The target is a bacterial ATP-binding cassette domain-containing protein: MIEAVALAKRFKQFDAVKNVTFHANAGEVFGLLGPNGAGKTTTLRMLATIITPTSGTATVSGYDVRTQKDAVRSRLGILVENAGLYAHSTAREHLRYVGNLHGLDGATLEQHIDHLIDVLDMRDFADRRAQNFSRGMIRKVVMGMALVHDPANVILDEPTQGLDVVSTRTVRSIISRFRAEGRCVVMSTHLMDEVERLCDRIAIVHRGEILEQGTPGELVEKYGADSLESAFVEIVGARALLDEAEREALKANRS

The starting nanobody, numbered sequentially like the target: DVQLVESGGGLVQAGGSLRVSCAASGRIDDDYIMGWFRQAPGKEREFVAAIYWGEDFTYYADSVKGRFTISRDSAKNTVYLQMNSLKPEDTAVYYCAAGLLDDSSDYSDPSSYSYWGQGTQVTVSS

Here is the predicted structure of the unmutated complex.
């Protein structure tokens, strides 16, 4: 379970995340949907303990991201940064290296690596050196590295971005498998299609805030929309009108 | 404002080691990312390594993973790059960079960094 309560991050004069509250359960794919720059990546970085929240709280499997970082990290697989691979190492060697960092070794680790190679569709290149791997091949290896310690929770920032059609389908299948295995998944995307295919519940993120959250069906129904895309436009449009009214009120007070 | 001064560059034989340093003047805090970039003659500046100042998360270019280590000393306001198993291909001017984090920051993208040092030359002879 991943939980955020009034989570906020301010970078000097810029409020990247203002007040974000949500939870994601075991066996659930929770999506953060919104445009680039909305605060999705910053939110995920705070949950992943890469940056410290300015205020609010967050827990991963009940462990606090501020005060229990090692416990959080051991229970979390992350794909949040643009990670590269060692060009002279094989995919299998990458998985083994990270497994060793988590204190795993021996035949048990090798069996788990073989399993990951199979479920991540890496059999054709698992023992090739990573030099010149495609973006899709790299993505699969990085996902495997995130899973080698068998985390109950997974955080994915734009997991299909920049992939061709075939690789995108493979990554989607992997995310659906995480749900089926009972893992807690939080992912970000700006693509309504990803949400409709993958997410059980979502939060619509705009300018560092959650405007709405629920199942895609609930949001479509609430706004009387024909699609999630139409609901999204209405939700963001309604907020834009409120923001404009507030700006006009502030101008009147400054005069 | 942040000013960055690199030091520790020089000439080293292939297979050797070298450590470069970057001293920052001005306040570096948990909202910063620090990076090392390098530029060989006739090439564009490329990412080498980065470190999140607050949480001590580190990232490396593929070409240097396992050979280079970025670290920091917050008391001295200094970032280090330990370069081991050096190759002639590592010959370049090494630049220290600092950037304020935001939602669009990418540790490997030079545009995410607002402050740059003057550079220090590292030359690896065969």
């Amino acid at each position: 379970m991943i939980e955020a309560v009034a989570l906020a991050k301010r970078f000097k004069q810029f409020d990247a995340v203002k007040n974000v509250t949500f939870h994601a359960n075991a066996g659930e794919v929770f999506g953060l949907l919104g445009p680039n720059g909305a605060g999705k990546t910053t939110t995920l970085r705070m949950l992943a303990t890469i940056i410290t929240p300015t205020s609010g709280t967050a827990t991963v499997s009940g462990y606090d991201v501020r005060t229990q970082k090692d416990a959080v990290r051991s229970r979390l697989g992350i794909l949040v940064e643009n990670a590269g691979l060692y060009a002279h190492s094989t995919a299998r060697e990458h998985l083994r290296y990270v497994g060793n960092l988590h204190g795993l070794d021996g035949a048990t680790l090798e069996q788990h690596i073989d399993h990951l190679i199979d479920v991540l569709d890496m059999r054709d290149f698992a023992d090739r050196r990573a030099q010149n791997f495609s973006r899709g091949m790299i993505r699969k290896v990085v996902m495997g590295m995130a899973l080698v310690h068998d985390p109950a929770n997974v955080i994915l920032d734009e997991p299909t971005q920049g992939l061709d059609v075939v690789s995108t389908r493979t990554v989607r299948s992997i995310i659906s498998r995480f749900r089926a295995e009972g893992r807690c998944v939080v992912m970000s995307t700006h693509l309504m299609d990803e949400v409709e295919r993958l997410c059980d519940r979502i939060a619509i993120v705009h300018r560092g805030e959650i405007l709405e959250q629920g199942t895609p069906g609930e949001l479509v129904e609430k706004y009387g929309a024909d699609s999630l895309e139409s609901a999204f436009v209405e939700i963001v449009g309604a907020r834009a009108l409120l923001d404009e009214a507030e700006r006009e009120a502030l101008k009147a007070n400054r005069s | 404002d942040v000013q960055l001064v690199e030091s520790g560059g020089g000439l080293v034989q292939a297979g050797g080691s070298l450590r470069v340093s970057c001293a920052a003047s001005g306040r570096i805090d948990d909202d910063y990312i620090m990076g090392w970039f390098r530029q060989a003659p006739g090439k564009e500046r490329e990412f080498v390594a980065a470190i999140y100042w607050g949480e001590d998360f580190t990232y490396y270019a593929d070409s240097v993973k396992g050979r280079f280590t970025i670290s920091r000393d917050s008391a001295k306001n200094t970032v280090y790059l330990q370069m081991n198993s050096l190759k002639p291909e590592d010959t370049a001017v090494y630049y220290c960079a600092a950037g304020l984090l935001d939602d669009s920051s990418d540790y490997s993208d030079p545009s995410s960094y607002s402050y740059w040092g003057q550079g220090t030359q590292v030359t690896v002879s065969s």

Every structure here is predicted, and every verdict on binding is computed from those models rather than measured.

Does Glu55→Tyr make this nanobody a weaker predicted binder? Its CDR2 glutamate forms salt bridges with target Lys69 and Arg73, hydrogen-bonds to Thr52 and lies against Ile50 and Ile51.

Result: Yes, weaker, and the model finds no reliable pose. A neutral ring probably cannot replace a flexible acid reaching toward two positive charges. The starting design remains the baseline.

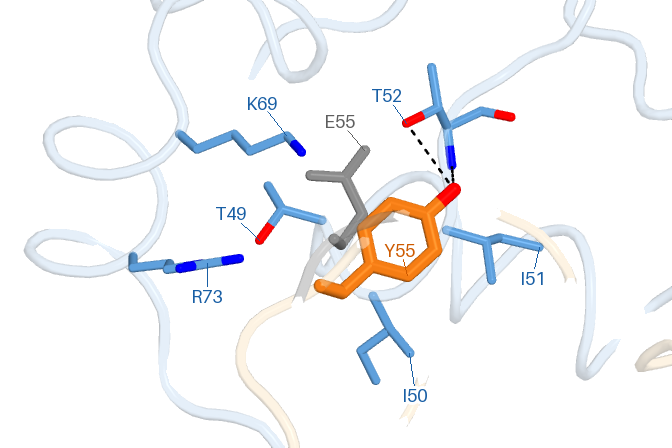
Glu55→Tyr near target Thr52, Lys69 and Arg73, with the old side chain gray, the new one orange and target residues blue, as in all close-ups. Dashes in these pictures mark polar contacts in a single prediction; the text counts only contacts that most of the models share.

Tell me if Tyr52→Asp + Leu101→Trp + Asp103→Gln compromises predicted binding. Binder Tyr52 hydrogen-bonds to target Arg45 and Glu81 and touches Ile50 and Ile51. In CDR3, Leu101 rests on target Phe11, while Asp103 hydrogen-bonds to the backbone of target Gly39, Thr41 and Thr42.

Result: Yes, severely, and the placement is uncertain. Backbone NH groups welcome an anion, so neutralizing Asp103 may be costly, but any of the three mutations could be responsible.

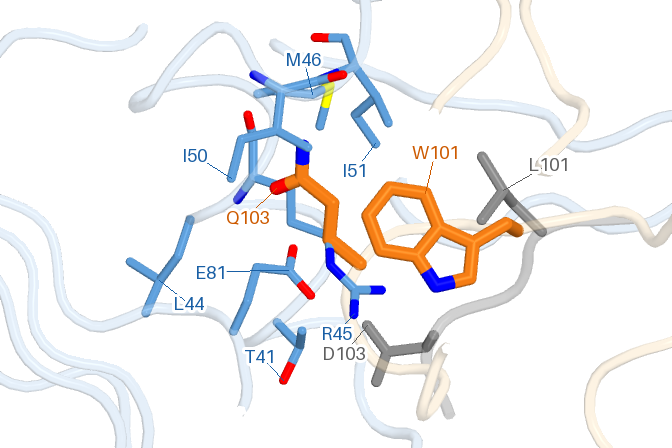
Asp103→Gln and Leu101→Trp laid onto the baseline pose, with target Thr41, Arg45 and Ile50.

If Asp31→Leu went into CDR1, would the modelled complex be more or less stable? The aspartate pairs with target Lys9 and touches Phe11.

Result: Much less stable, with no convincing arrangement of the partners. Besides removing a salt bridge, leucine puts a larger, greasy group beside a charged residue, which may suit it poorly.

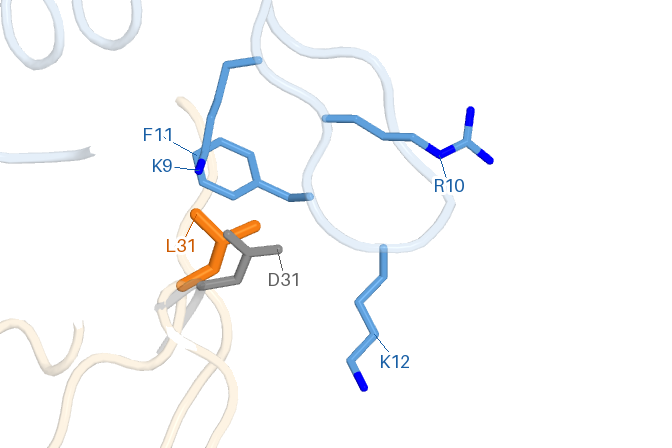
Asp31→Leu on the baseline pose, near target Lys9, Phe11 and Lys12.

Does Glu55→Asp weaken predicted binding? This is again the binder glutamate that reaches target Thr52, Lys69 and Arg73.

Result: Yes, greatly, and the docking is unresolved. Aspartate keeps the charge but is one carbon shorter, so reach apparently matters here.

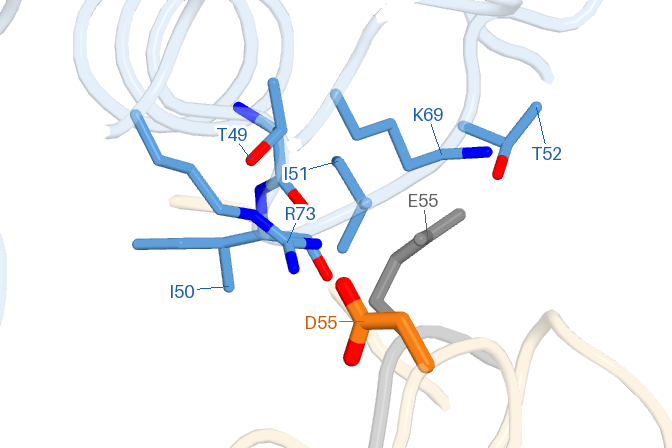
Glu55→Asp on the baseline pose, facing target Thr52, Lys69 and Arg73.

Tell me if Asp31→Ser + Phe57→Tyr compromises predicted binding. Binder Asp31 meets target Lys9 and Phe11, and Phe57 in CDR2 lies against target Thr49, Ile50 and Arg73.

Result: It doesn't; it strengthens it, and this variant becomes the baseline. Tyr57 keeps the same neighbors, and Ser31 touches target Phe11 and Lys12. Binder Asp29 and Asp30 now pair with target Lys12 and Lys9, and Asp103 adds a backbone partner, Ala38, although several contacts with target Glu81 go. A small polar serine may let the neighboring acids engage, but neither mutation can be credited alone.

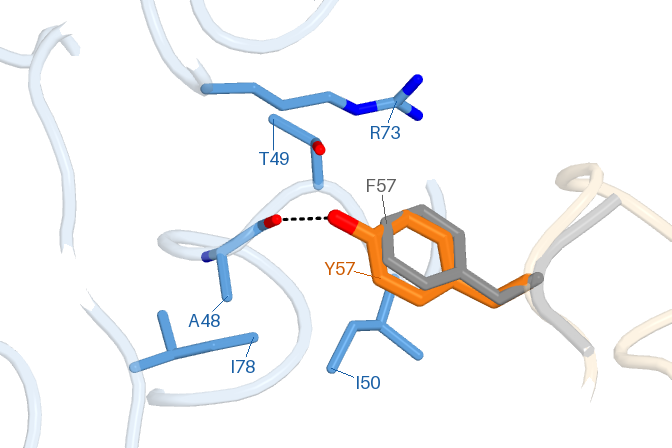
Phe57→Tyr beside target Thr49, Ile50 and Arg73.

With Ser31→Asn + Glu55→Asp + Ser105→Gly, would the predicted complex be more or less stable? Binder Ser31 touches target Phe11 and Lys12, Glu55 pairs with target Lys69, and the backbone of Ser105 hydrogen-bonds to target Arg45.

Result: Far less stable, without a dependable pose. Shortening Glu55 was already damaging by itself and could account for this, leaving the other mutations unjudged.

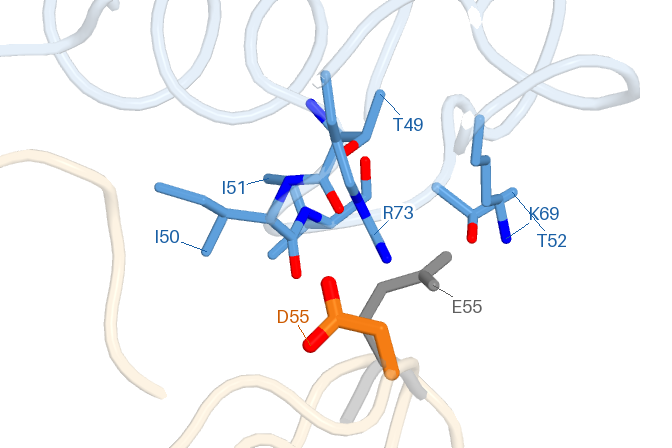
Glu55→Asp on the baseline pose, near target Ile51, Thr52 and Lys69.

Does Asp29→Gly + Tyr107→Arg make a weaker predicted binder? Asp29 forms a salt bridge with target Lys12, while Tyr107 in CDR3 only grazes target Asn82 and Ala83.

Result: Yes, much weaker, and the model cannot settle on a placement. Glycine gives up the ion pair and may loosen CDR1, while arginine could repel target Arg45.

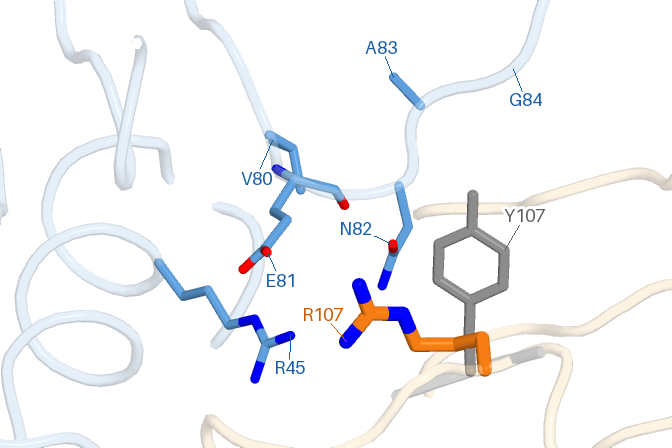
Tyr107→Arg on the baseline pose, among target Arg45, Glu81, Asn82 and Ala83.

Tell me if Asp29→Glu + Asp102→Asn compromises predicted binding. Binder Asp29 pairs with target Lys12, and Asp102 sits against target Phe14.

Result: Yes, badly, with no trustworthy pose. One mutation keeps the charge and the other keeps the shape, and the contacts do not explain so large a loss.

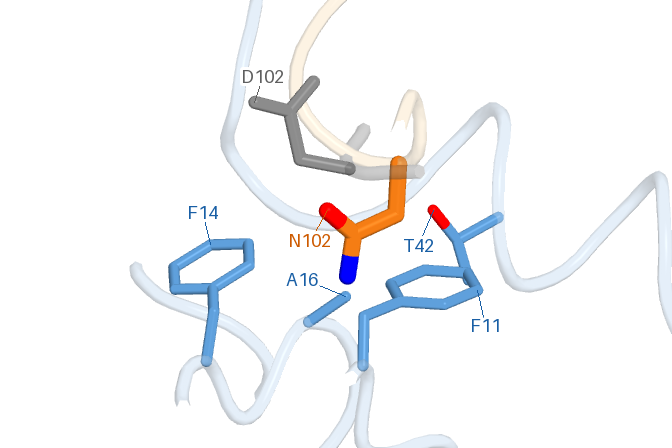
Asp102→Asn on the baseline pose, near target Phe11, Phe14 and Thr42.

Would Asp29→Gly + Tyr32→Asp + Asp102→Tyr leave the modelled complex more or less stable? Binder Asp29 and Tyr32 both contact target Lys12, and Asp102 touches target Phe14.

Result: Much less stable, and its geometry is uncertain. Disturbing two partners of Lys12 is a plausible cause, though the bulky ring at binder position 102 could also crowd the site.

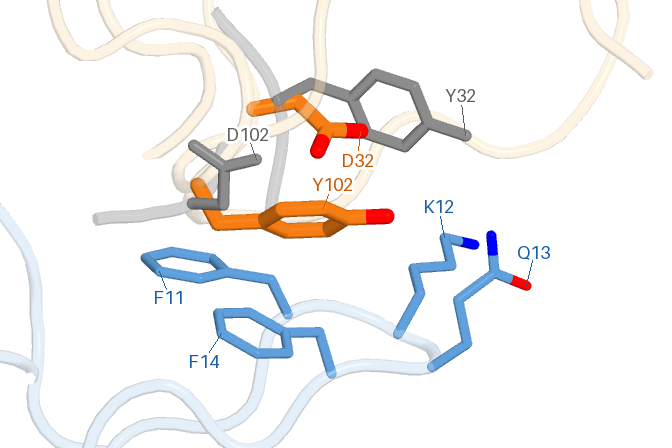
Asp102→Tyr and Tyr32→Asp on the baseline pose, beside target Phe11, Lys12 and Phe14.

Does Tyr57→Phe + Asp103→Glu weaken predicted binding? Binder Tyr57 lies against target Thr49, Ile50 and Arg73, and Asp103 hydrogen-bonds to the backbone of target Gly37, Ala38, Gly39, Thr41 and Thr42.

Result: Yes, sharply, and no clear pose emerges. The starting design docked with Phe57, so suspicion falls mainly on Glu103, whose extra carbon may push the carboxylate out of a snug nest.

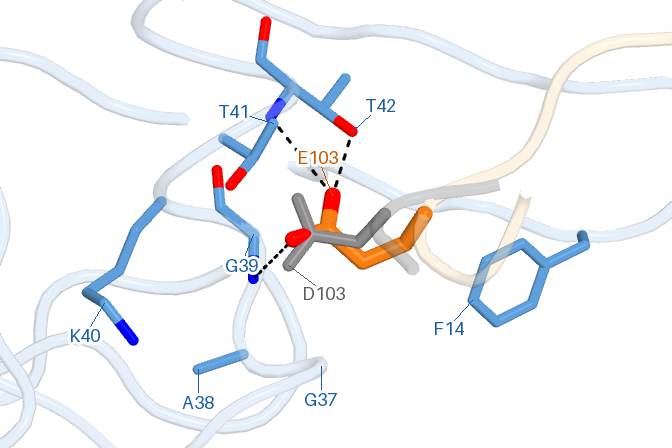
Asp103→Glu at the target stretch from Gly37 to Thr42.

Tell me if Ser31→Met + Glu55→Ile compromises predicted binding. Binder Ser31 contacts target Phe11 and Lys12, and Glu55 engages target Ile50, Ile51, Thr52 and Lys69.

Result: Yes, it is compromised, and the nanobody docks differently. Met31 now touches target Phe11, Thr42, Arg45 and Ile51, while Ile55 moves to Phe14. These hydrophobic contacts apparently fail to repay the loss of the original arrangement, so the baseline stays.

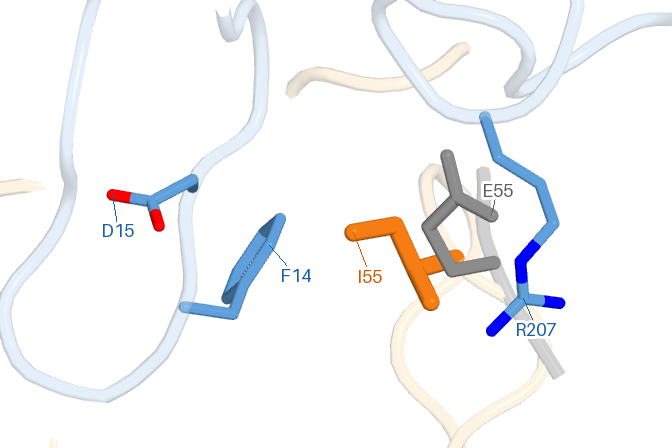
Glu55→Ile with the old binder laid onto the new pose, near target Phe14, Asp15 and Arg207.

If Tyr52→Trp went into CDR2, would the predicted complex be more or less stable? The tyrosine hydrogen-bonds to target Arg45 and leans on Ile50 and Ile51.

Result: Far less stable, with the binder's position in doubt. The double ring is probably too large for this space.

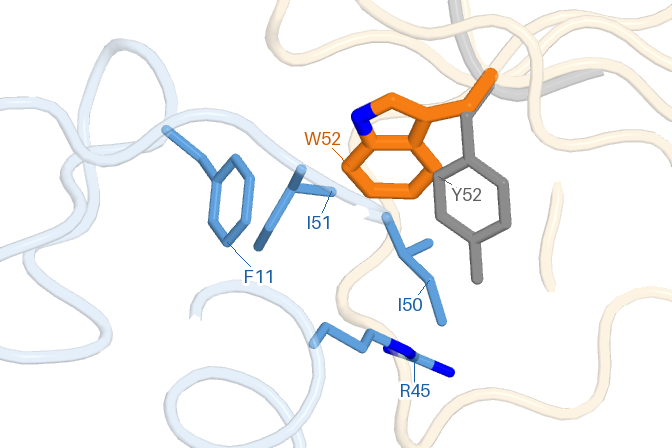
Tyr52→Trp on the baseline pose, among target Arg45, Ile50 and Ile51.

Does Asp103→Met + Asp106→Tyr make a weaker predicted binder? Asp103 occupies the target's Gly37 to Thr42 nest, and Asp106 hydrogen-bonds to target Asn82.

Result: Yes, far weaker, and the model offers no firm pose. Methionine cannot reproduce a carboxylate's hydrogen bonds, which is the likeliest cost, though the new tyrosine may contribute.

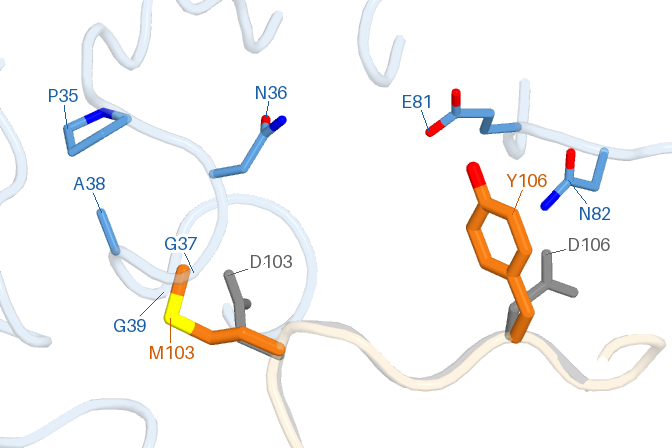
Asp103→Met and Asp106→Tyr on the baseline pose, near target Gly37, Gly39 and Asn82.

Tell me if Tyr59→Leu compromises predicted binding. In the baseline, this CDR2 tyrosine just brushes target Ile50.

Result: It doesn't; it strengthens it, and Leu59 joins the baseline. The leucine nestles against target Glu81 and Ala83. Binder Phe47 also reaches Ala83, and Tyr52 regains its hydrogen bond to Glu81, although binder Asp30 lets go of target Lys9. A compact hydrophobic side chain probably lets this face sit closer.

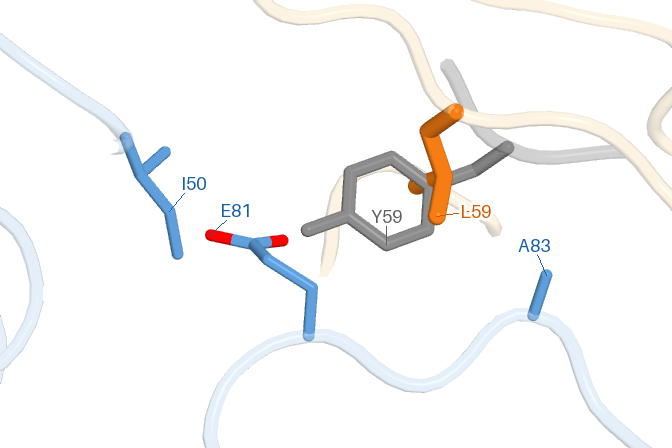
Tyr59→Leu beside target Ile50, Glu81 and Ala83.

With Tyr52→Leu + Ser105→Thr + Ser108→Ala, would the modelled complex be more or less stable? Binder Tyr52 contacts target Ile50, Ile51 and Glu81, and the Ser105 backbone bonds to target Arg45. Binder Ser108 touches target Ala83 and hydrogen-bonds to the Asn82 backbone.

Result: More stable, so all three enter the baseline. Leu52 keeps target Ile50, Thr105 keeps the bond to Arg45, and Ala108 stays on Ala83. Binder Tyr107 now hydrogen-bonds to Arg45 and touches Ile50, while a few hydrogen bonds elsewhere disappear. The smaller Leu52 may make room for Tyr107, but no variant separates these mutations.

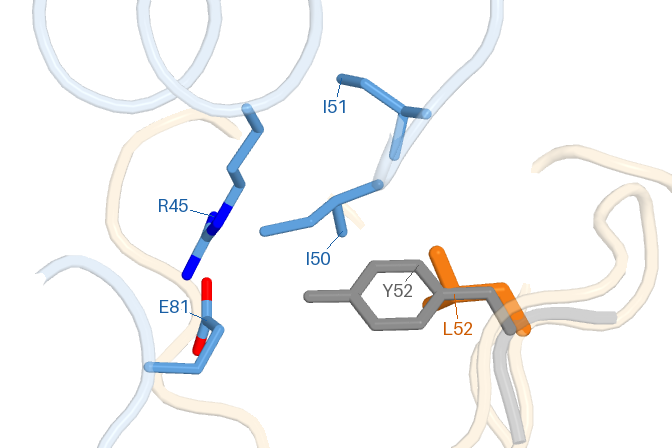
Tyr52→Leu among target Arg45, Ile50, Ile51 and Glu81.

Does Tyr57→Leu weaken predicted binding? The binder's ring now rests on target Ile50.

Result: Yes, greatly, and the pose becomes unreliable. Phenylalanine and tyrosine have both supported docking here, suggesting that a broad, flat ring is needed. The baseline is kept.

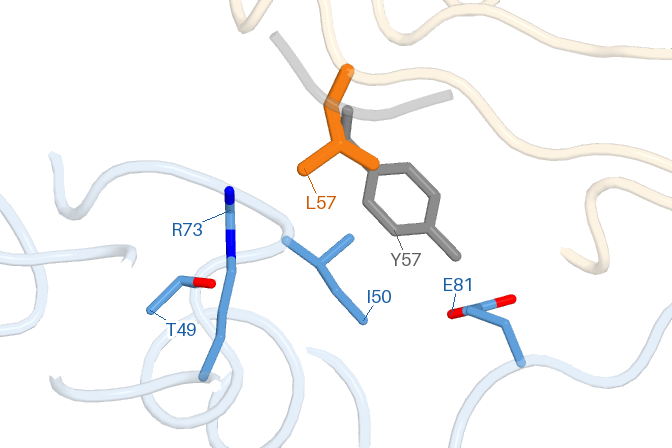
Tyr57→Leu on the baseline pose, near target Thr49, Ile50 and Arg73.

The best design carries Asp31→Ser + Tyr52→Leu + Phe57→Tyr + Tyr59→Leu + Ser105→Thr + Ser108→Ala. It has a confidently modelled interface and is predicted to bind far better than the start.

Its sequence is: DVQLVESGGGLVQAGGSLRVSCAASGRIDDSYIMGWFRQAPGKEREFVAAILWGEDYTLYADSVKGRFTISRDSAKNTVYLQMNSLKPEDTAVYYCAAGLLDDSTDYADPSSYSYWGQGTQVTVSS

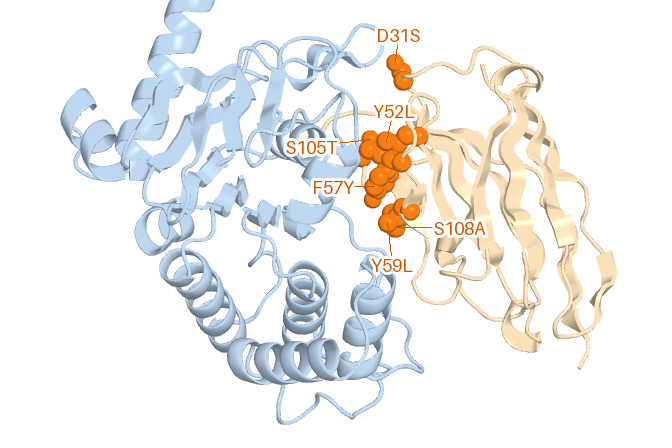
The final complex, with the target pale blue, the binder pale orange and side chains that differ from the start as orange spheres.

So what does this target want? The predictions favor a short acid, binder Asp103, in the backbone nest around target Gly39 and Thr42, though it was never changed alone. They also favor the longer Glu55, which ends up bonded to target Thr52 and Lys9, while binder Asp56 pairs with Lys69 and Arg73. Target Lys12 is met by binder Asp29, a small Ser31 and Tyr32, and target Phe11 and Phe14 by binder Leu101 and Asp102.

Around target Ile50, Glu81 and Ala83, the models prefer an aromatic ring at binder position 57 and compact leucines at 59 and probably 52, with Tyr107 and the Thr105 backbone holding target Arg45. They disfavor removing or resizing the acids at binder positions 55 and 103, a large hydrophobic residue at 31, tryptophan at 52 and loss of the ring at 57.